Target, a flavodoxin-like domain-containing protein from Spirochaetota (possibly a single domain of it): MRAAVVFFEGKNRAKTLEVAKGLAQGIESKGHQVDIIDGDRDVNSKLTMYQYIAVGASALTTFGGKIPEHVPKFLSNSGIIAGKRSFAFAVKGGLRIGKTLSTIMKAMEHEGMFLKYSEVLSSAVEAEAIGKRLHIE

Starting design, a 79-residue minibinder: MEMTNQERYEYIEEEIYAFLRARNYKDIPKSELKKVLKEVLTEDEVDEFLEIAKSNGGYYDSAQIMYAYHKLKKDKVDF

Structure prediction before any mutation:
Amino acid sequence: MRAAVVFFEGKNRAKTLEVAKGLAQGIESKGHQVDIIDGDRDVNSKLTMYQYIAVGASALTTFGGKIPEHVPKFLSNSGIIAGKRSFAFAVKGGLRIGKTLSTIMKAMEHEGMFLKYSEVLSSAVEAEAIGKRLHIE
Amino acid sequence: MEMTNQERYEYIEEEIYAFLRARNYKDIPKSELKKVLKEVLTEDEVDEFLEIAKSNGGYYDSAQIMYAYHKLKKDKVDF
Repeated sequence: MRAAVVFFEGKNRAKTLEVAKGLAQGIESKGHQVDIIDGDRDVNSKLTMYQYIAVGASALTTFGGKIPEHVPKFLSNSGIIAGKRSFAFAVKGGLRIGKTLSTIMKAMEHEGMFLKYSEVLSSAVEAEAIGKRLHIE
Repeated sequence: MEMTNQERYEYIEEEIYAFLRARNYKDIPKSELKKVLKEVLTEDEVDEFLEIAKSNGGYYDSAQIMYAYHKLKKDKVDF
């Protein structure tokens, strides 16, 4: 099966990417193919071909729970994603991380995505453990 | 006639989504949320759910509800 891990850079792209790679490693260890997509750079990516879609971001500022406007814009232009099994994550790295996660979840719900899980992730090791548990089919 | 954990959590998930859709994903007061949860969860599970879900002025949004549900299922089933 094929999964996508879409991440949005936020304030700390390196950490956000590290977490996304950990998540992908966990999914790949179960025999699935994973593409990692930078939603701030690969803005014309299409998600129609994936069976499972993870979406993650960190906050734009240390104090805010906001995510980039690019998240809902990216999702609305990413092809057929309604009804797809999905996972929402926020990368710990500022205050109000719960607001960051809820904003991601609401953007995914707005597109009709089927949220199977949501989590705040602090490290690639934690992300890998979660990735091993995602039910891609 | 025993339901697996996977089957049970899929049923709970479907009931929660049906409830949210029926309300057009509007914010839900605690008393209304508790009524729906009691239909599919044990009393202890309802208490745990409501401890995880942080209200905003006595109301819960869809993200708060789904996050609490996700934490409840975390150690029970894969996702």

The site centred on target residues F114 to E119, a loop running into a strand, flanked by the helix bearing K106 and E109 and by the C-terminal segment around R133. The binder covered it with helices 1 and 4, the loop residue D61 and its own C-terminal tail. All structures were modelled, and all binding outcomes were predicted from them rather than measured. Each variant was made from, and compared with, the best design so far, termed the incumbent. Replacements always refer to the binder.

## Variant 1

E13K, Y17Q, Y67L and D78N were combined. E13 and D78 had formed salt bridges with target K116 and R133, Y17 had contacted target F114 and the L115 backbone, and Y67 had rested on target L101. The predicted effect was strongly negative. No reliable complex emerged. Placing lysine beside target K116 may have caused repulsion, although no replacement was isolated.

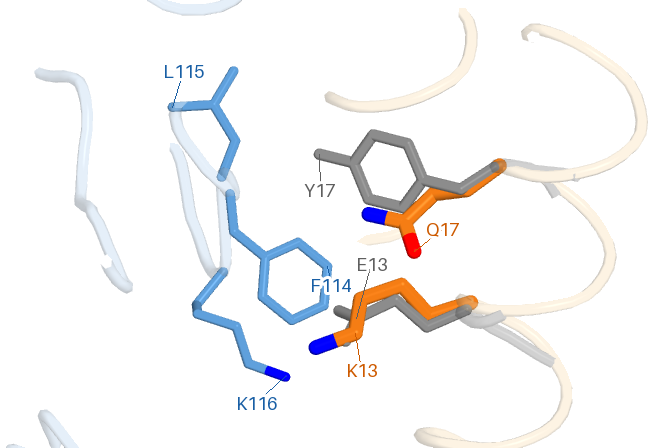
E13K and Y17Q overlaid on the earlier pose near target F114, L115 and K116, with old side chains gray, new ones orange and target residues blue. The close-ups each come from a single predicted structure, whose polar contacts are dashed; the text counts only contacts that most of the models share.

## Variant 2

D61A and V77M replaced a salt-bridge partner of target K106 and a tail residue whose backbone hydrogen-bonded to target R133. The pair was predicted to be damaging. A61 made no stable contact, M77 only grazed R133, and binder D78 stopped packing against that arginine. Either the lost charge pair or the loosened tail could have been responsible.

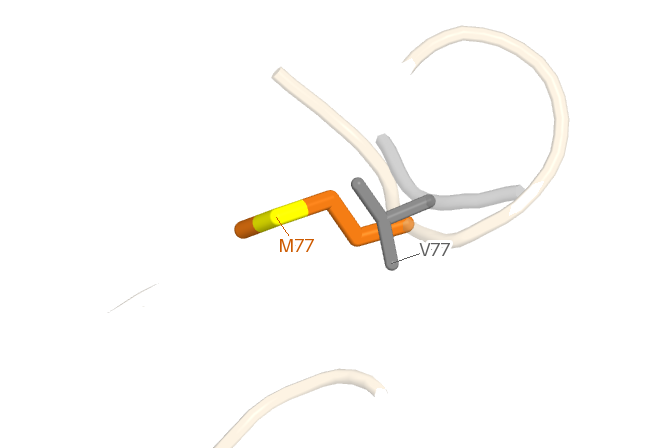
V77M, with no target residue near enough to be drawn.

## Variant 3

K71Q altered a helix 4 lysine that had hydrogen-bonded to target Y117 and the S118 backbone and paired with target E119. The predicted effect was positive, and this variant became the incumbent. Q71 kept only the backbone bond, while binder Y67 gained packing against target M105 and S118. A neutral amide may have let the helix settle more favorably against the strand, outweighing the lost salt bridge.

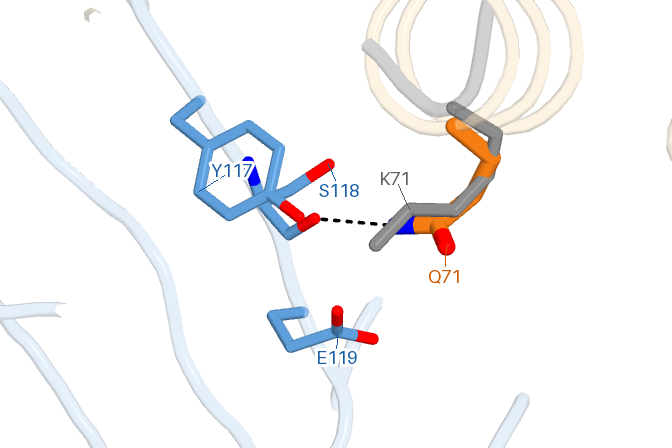
K71Q with target Y117, S118 and E119.

## Variant 4

This variant carried Q6R, Y17D, Q71R and D78Q. On the target, Q6 had brushed H135, Y17 had engaged F114 and L115, Q71 had bonded to the S118 backbone, and D78 had contacted R133 and H135. The set was predicted to be severely damaging, and the binder could not be placed with confidence. Loss of aromatic packing and of the tail's salt bridge were plausible contributors.

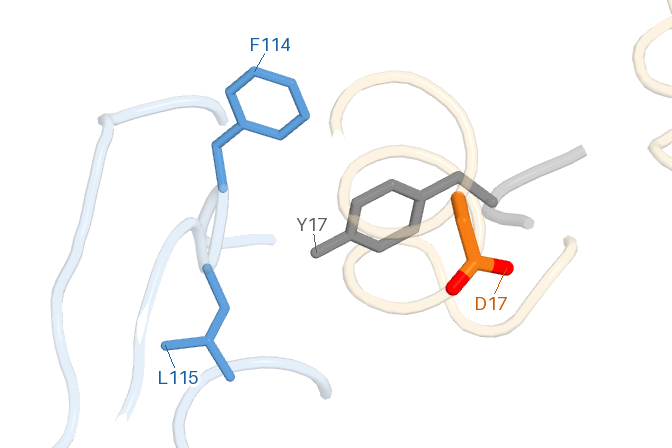
Y17D with target F114 and L115.

## Variant 5

E13N in helix 1 accompanied Y25L in a loop. E13 had lain against target F114 while pairing with K116, and Y25 had touched target E109. The combination was predicted to be advantageous and was carried forward. Both new residues preserved the packing, and N13 added a hydrogen bond to the target L115 backbone. Binder E10 took over the K116 salt bridge, while binder Y17 moved its hydrogen bond from L115 to target E109. This reorganized network probably helped, though the two replacements were not separated.

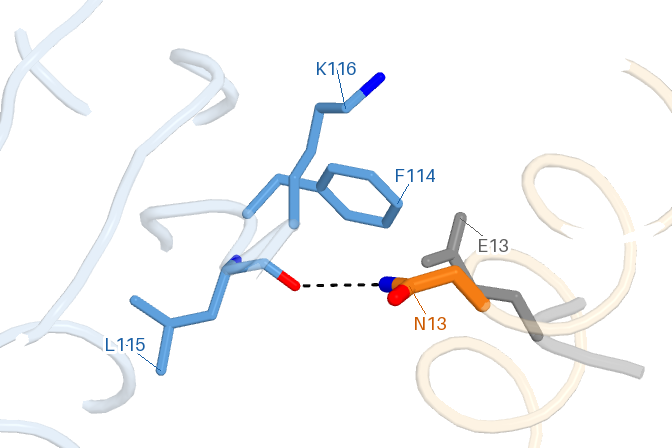
E13N with target F114, L115 and K116.

## Variant 6

E14L and F79I changed a helix 1 residue lying on target F114 and the terminal ring, which sat among target Y117, I130, R133 and L134. Their predicted effect was negative. Both positions kept their partners, but binder V77 lost its hydrogen bond to target R133, and binder D78 its salt bridge and packing. The branched isoleucine may have seated the tail differently; a contribution from E14L was not excluded.

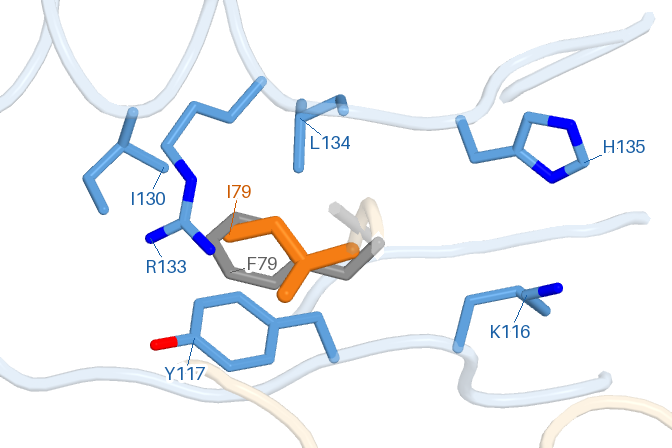
F79I with target K116, Y117, I130 and R133 to H135.

## Variant 7

Y60F, D61S, Q64T and F79V were introduced together. Y60 and Q64 had lacked stable target contacts, D61 had paired with target K106, and F79 had occupied the patch around target Y117 and L134. A strongly negative effect was predicted, with no dependable binding geometry. Removing a salt bridge while shrinking the terminal side chain may have weakened two anchors at once.

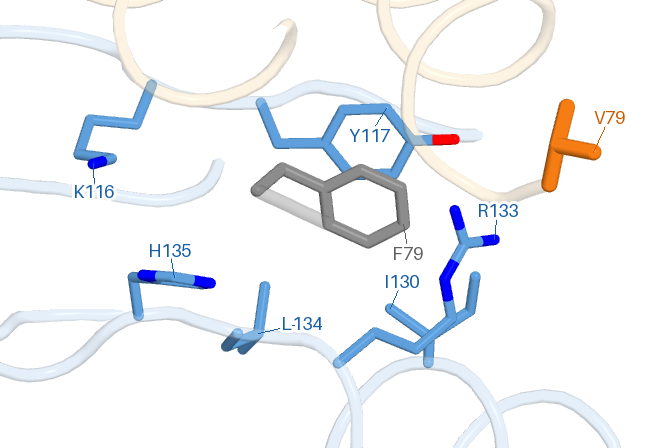
F79V overlaid on the earlier pose, with target Y117, I130, R133, L134 and their neighbours.

## Variant 8

The replacements were N13E, K38R, S62P and K74R. On the target, N13 had contacted F114 and L115, S62 had hydrogen-bonded to E109, and K74 had engaged Y117, E119 and R133; K38 had no steady partner. This was predicted to be highly damaging. E13 reclaimed target K116 from binder E10, and binder Y17 lost target E109. P62, lacking a hydroxyl, scarcely reached E109, while R74 kept the lysine's contacts but brought positive charge near target R133. Any of these changes could have contributed.

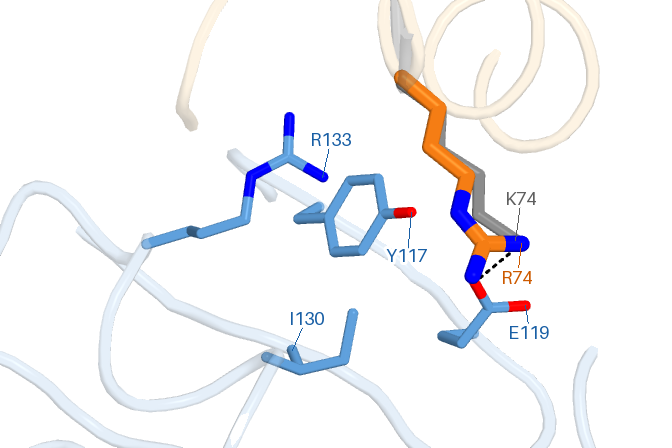
K74R with target Y117, E119, I130 and R133.

## Variant 9

N56F placed an aromatic ring at a loop position without stable target contacts. The predicted effect was negative. F56 found no lasting partner either, so the contacts did not explain the result.

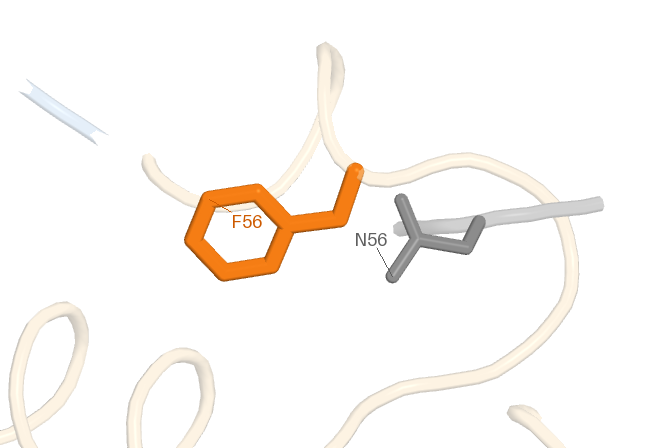
N56F, with the old binder overlaid on the new pose and no target residue within drawing range.

## Variant 10

M1H changed the N-terminal residue, which had not steadily touched the target. It was predicted to be tolerated, with essentially no change, and the incumbent was retained. H1 likewise stayed out of the interface, consistent with a neutral result.

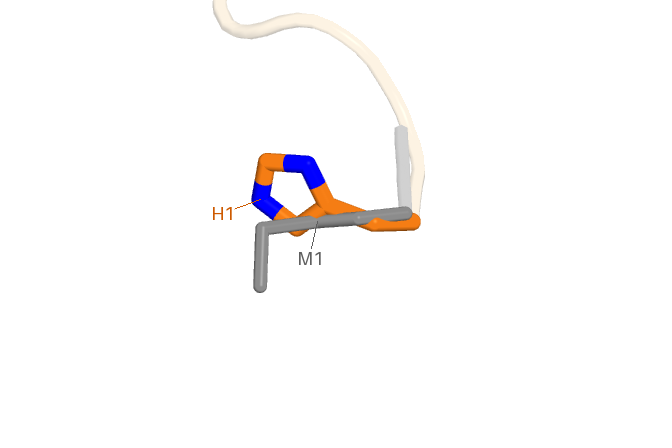
M1H, with no target residue close enough to show.

## Variant 11

K74L and D78Q replaced the salt-bridge partners of target E119 and R133, respectively; K74 had also lain against target Y117. The pair was predicted to be severely damaging. L74 lost stable contact, and Q78 touched R133 without a charge pair. Binder K73 and F79 lost contacts with target K116 and I130, respectively. New hydrogen bonds from binder Y9, E10 and F79 apparently could not compensate for weaker anchoring around the tail.

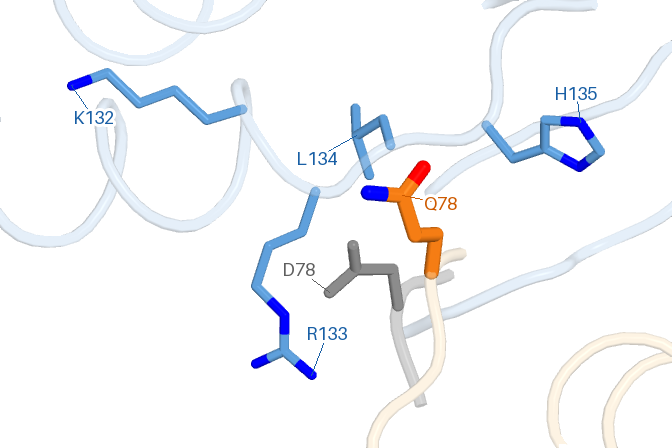
D78Q with target K132, R133, L134 and H135.

## Variant 12

R21H altered a helix 1 arginine that had hydrogen-bonded to the backbone of target E109 and M113 and rested on G112. A negative effect was predicted. H21 made only glancing contact with E109, suggesting that histidine was too short to reach those backbone groups.

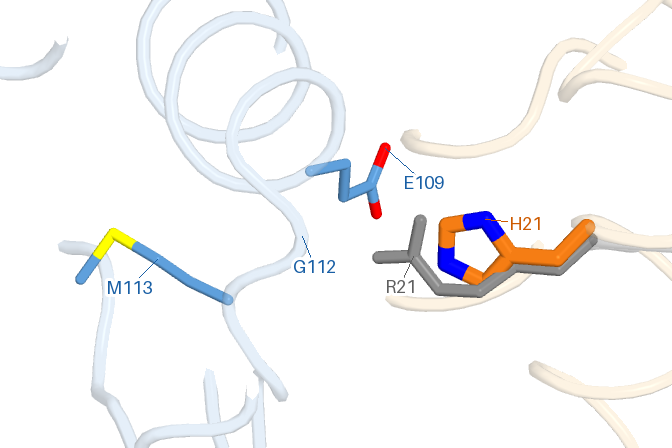
R21H with target E109, G112 and M113.

## Variant 13

H70I and K74E both lay in helix 4. H70 had packed along target L115 to Y117 and hydrogen-bonded to L115, K116 and S118, while K74 had paired with target E119. The predicted effect was strongly negative, and modelling gave no trustworthy complex. Isoleucine cannot form side-chain hydrogen bonds and glutamate would face a like charge, so both may have hurt.

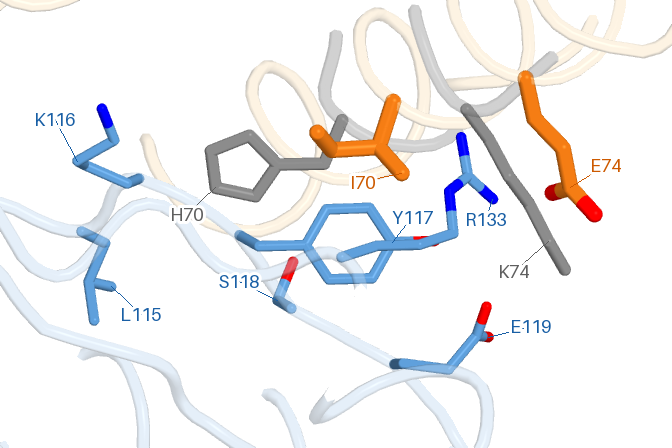
H70I and K74E overlaid on the earlier pose, with target L115 to E119 and R133.

## Variant 14

E10D, S62Q, H70L and K74I were made together. E10 had formed salt bridges with target R85 and K116, S62 had bonded to target E109, and H70 and K74 had lined target L115 to E119. The variant was predicted to be highly damaging. Its placement was uncertain, but aliphatic residues at 70 and 74 would presumably have left polar target groups unpartnered. The other replacements may have added to the cost.

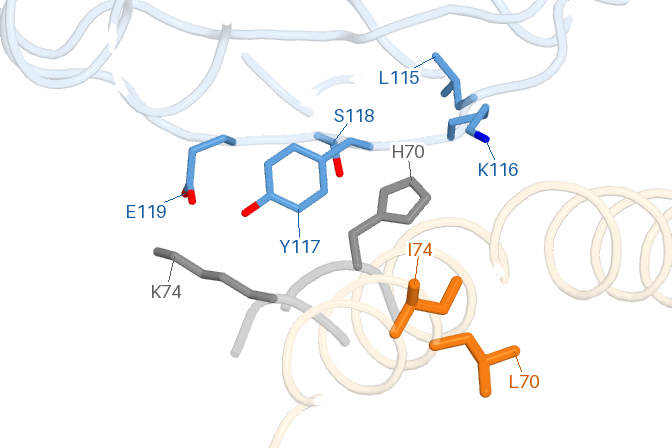
H70L and K74I overlaid on the earlier pose, with target L115 to E119.

## Variant 15

F79E alone replaced the ring that had nestled against target Y117, I130, R133 and L134. Its predicted effect was strongly negative. No credible pose remained, probably because a carboxylate was poorly suited to this largely nonpolar patch, despite the nearby arginine.

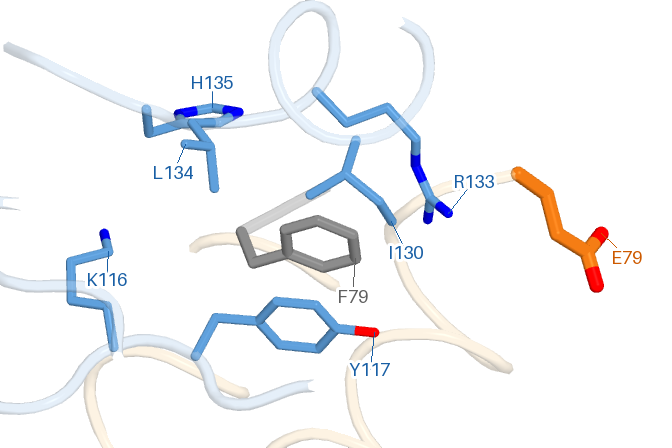
F79E overlaid on the earlier pose, with target K116, Y117, I130 and R133 to H135.

## Variant 16

N13S shortened the residue that had touched target F114 and hydrogen-bonded to the L115 backbone. It was predicted to be damaging. S13 kept the packing but not the bond, and binder Y17 shifted from target E109 and L115 toward G112. Asparagine seemed to offer a donor with suitable reach, which neither serine nor the original glutamate supplied.

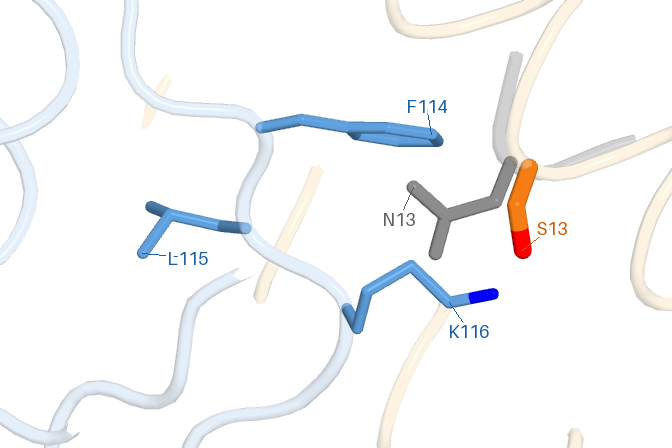
N13S with target F114, L115 and K116.

## Variant 17

E14R, E39T, N56F and K73F were combined. E14 had leaned on target F114, K73 had bonded to the target K116 backbone, and E39 and N56 had no stable target partners. The predicted effect was positive, and all four entered the incumbent. R14 still touched F114, despite approaching the like charge of target R85; the other three made no steady contact. Binder Y9 now bonded to the K116 backbone, and binder Y17 exchanged target E109 and L115 for G112. The contacts did not clearly explain the gain, since N56F alone had been unfavorable and a similar Y17 shift had accompanied N13S.

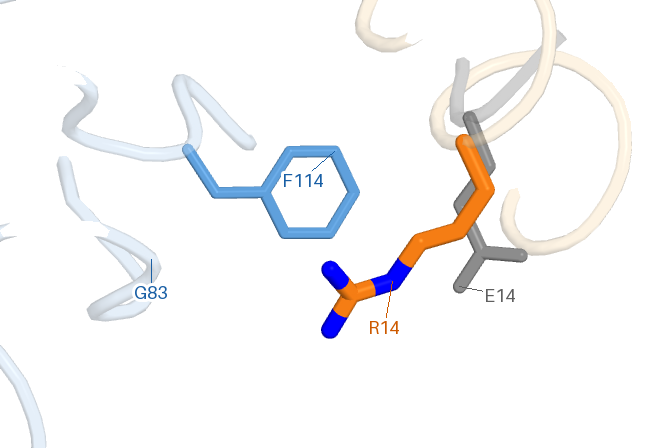
E14R with target G83 and F114.

## Variant 18

L20N changed a helix 1 leucine that had only skimmed target E109. The replacement was predicted to be damaging. N20 gained a hydrogen bond to E109, but binder Q6 and D61 lost packing against target H135 and K106. The new bond and some added packing nearby may not have repaid those losses or the cost of desolvating an amide.

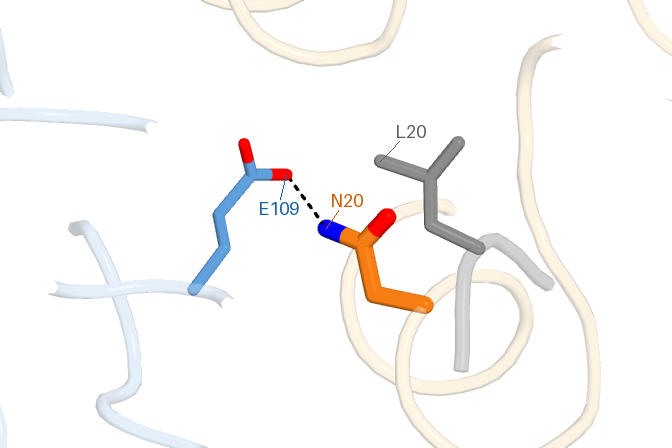
L20N with target E109.

## Variant 19

S62F and M66S replaced helix 4 residues that had, respectively, hydrogen-bonded to target E109 and packed against target L115. A strongly negative effect was predicted. F62 spread over target M105, E109 and L115, whereas S66 hardly reached M105. Although contacts also appeared elsewhere, covering a carboxylate with a nonpolar ring while removing methionine packing was probably a poor exchange.

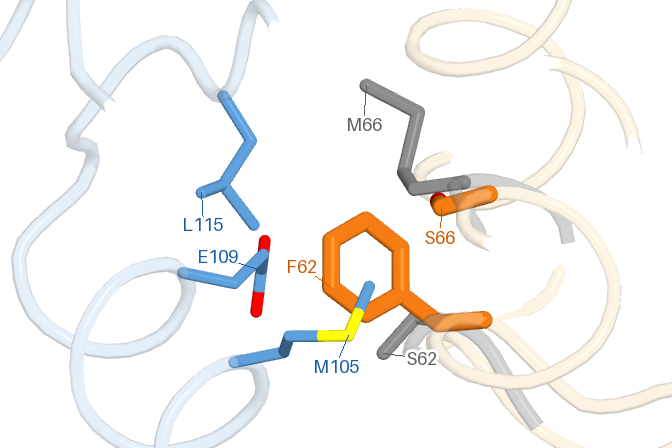
S62F and M66S with target M105, E109 and L115.

## Final design and target preferences

The best design was variant 17: MEMTNQERYEYINREIYAFLRARNLKDIPKSELKKVLKTVLTEDEVDEFLEIAKSFGGYYDSAQIMYAYHQLFKDKVDF

It carried E13N, E14R, Y25L, E39T, N56F, K71Q and K73F. Their combined predicted effect relative to the start was strongly positive, and the interface was modelled with confidence.

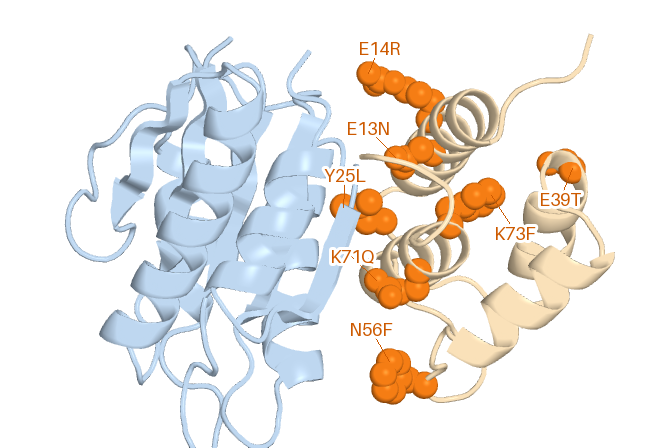
The final complex, with the target pale blue, the binder pale orange and side chains differing from the start as orange spheres.

The predictions favored polar side chains able to reach the target's backbone: binder N13 for L115, R21 for E109, and H70 and Q71 for S118. Around these, the preferred binder kept Y17 against target F114, M66 and Y67 against the nonpolar target residues L115, M105 and L101, and an aromatic F79 beside target Y117 and L134. It also retained acidic D61 and D78 opposite target K106 and R133, a small hydroxyl at 62 for target E109, and K74 along target Y117. Support for positions 13, 21, 71 and 79 included single replacements; the rest relied on contacts and combined changes.

The predictions argued against an acid at 79, shorter side chains at 13 and 21, and asparagine at 20. Combinations that put nonpolar residues at 62, 70 or 74, shrank F79, or neutralized D61 or D78 also fared poorly. Salt bridges were not uniformly needed, however: at binder positions 13 and 71, the favored designs used neutral amides bonded to the target's backbone.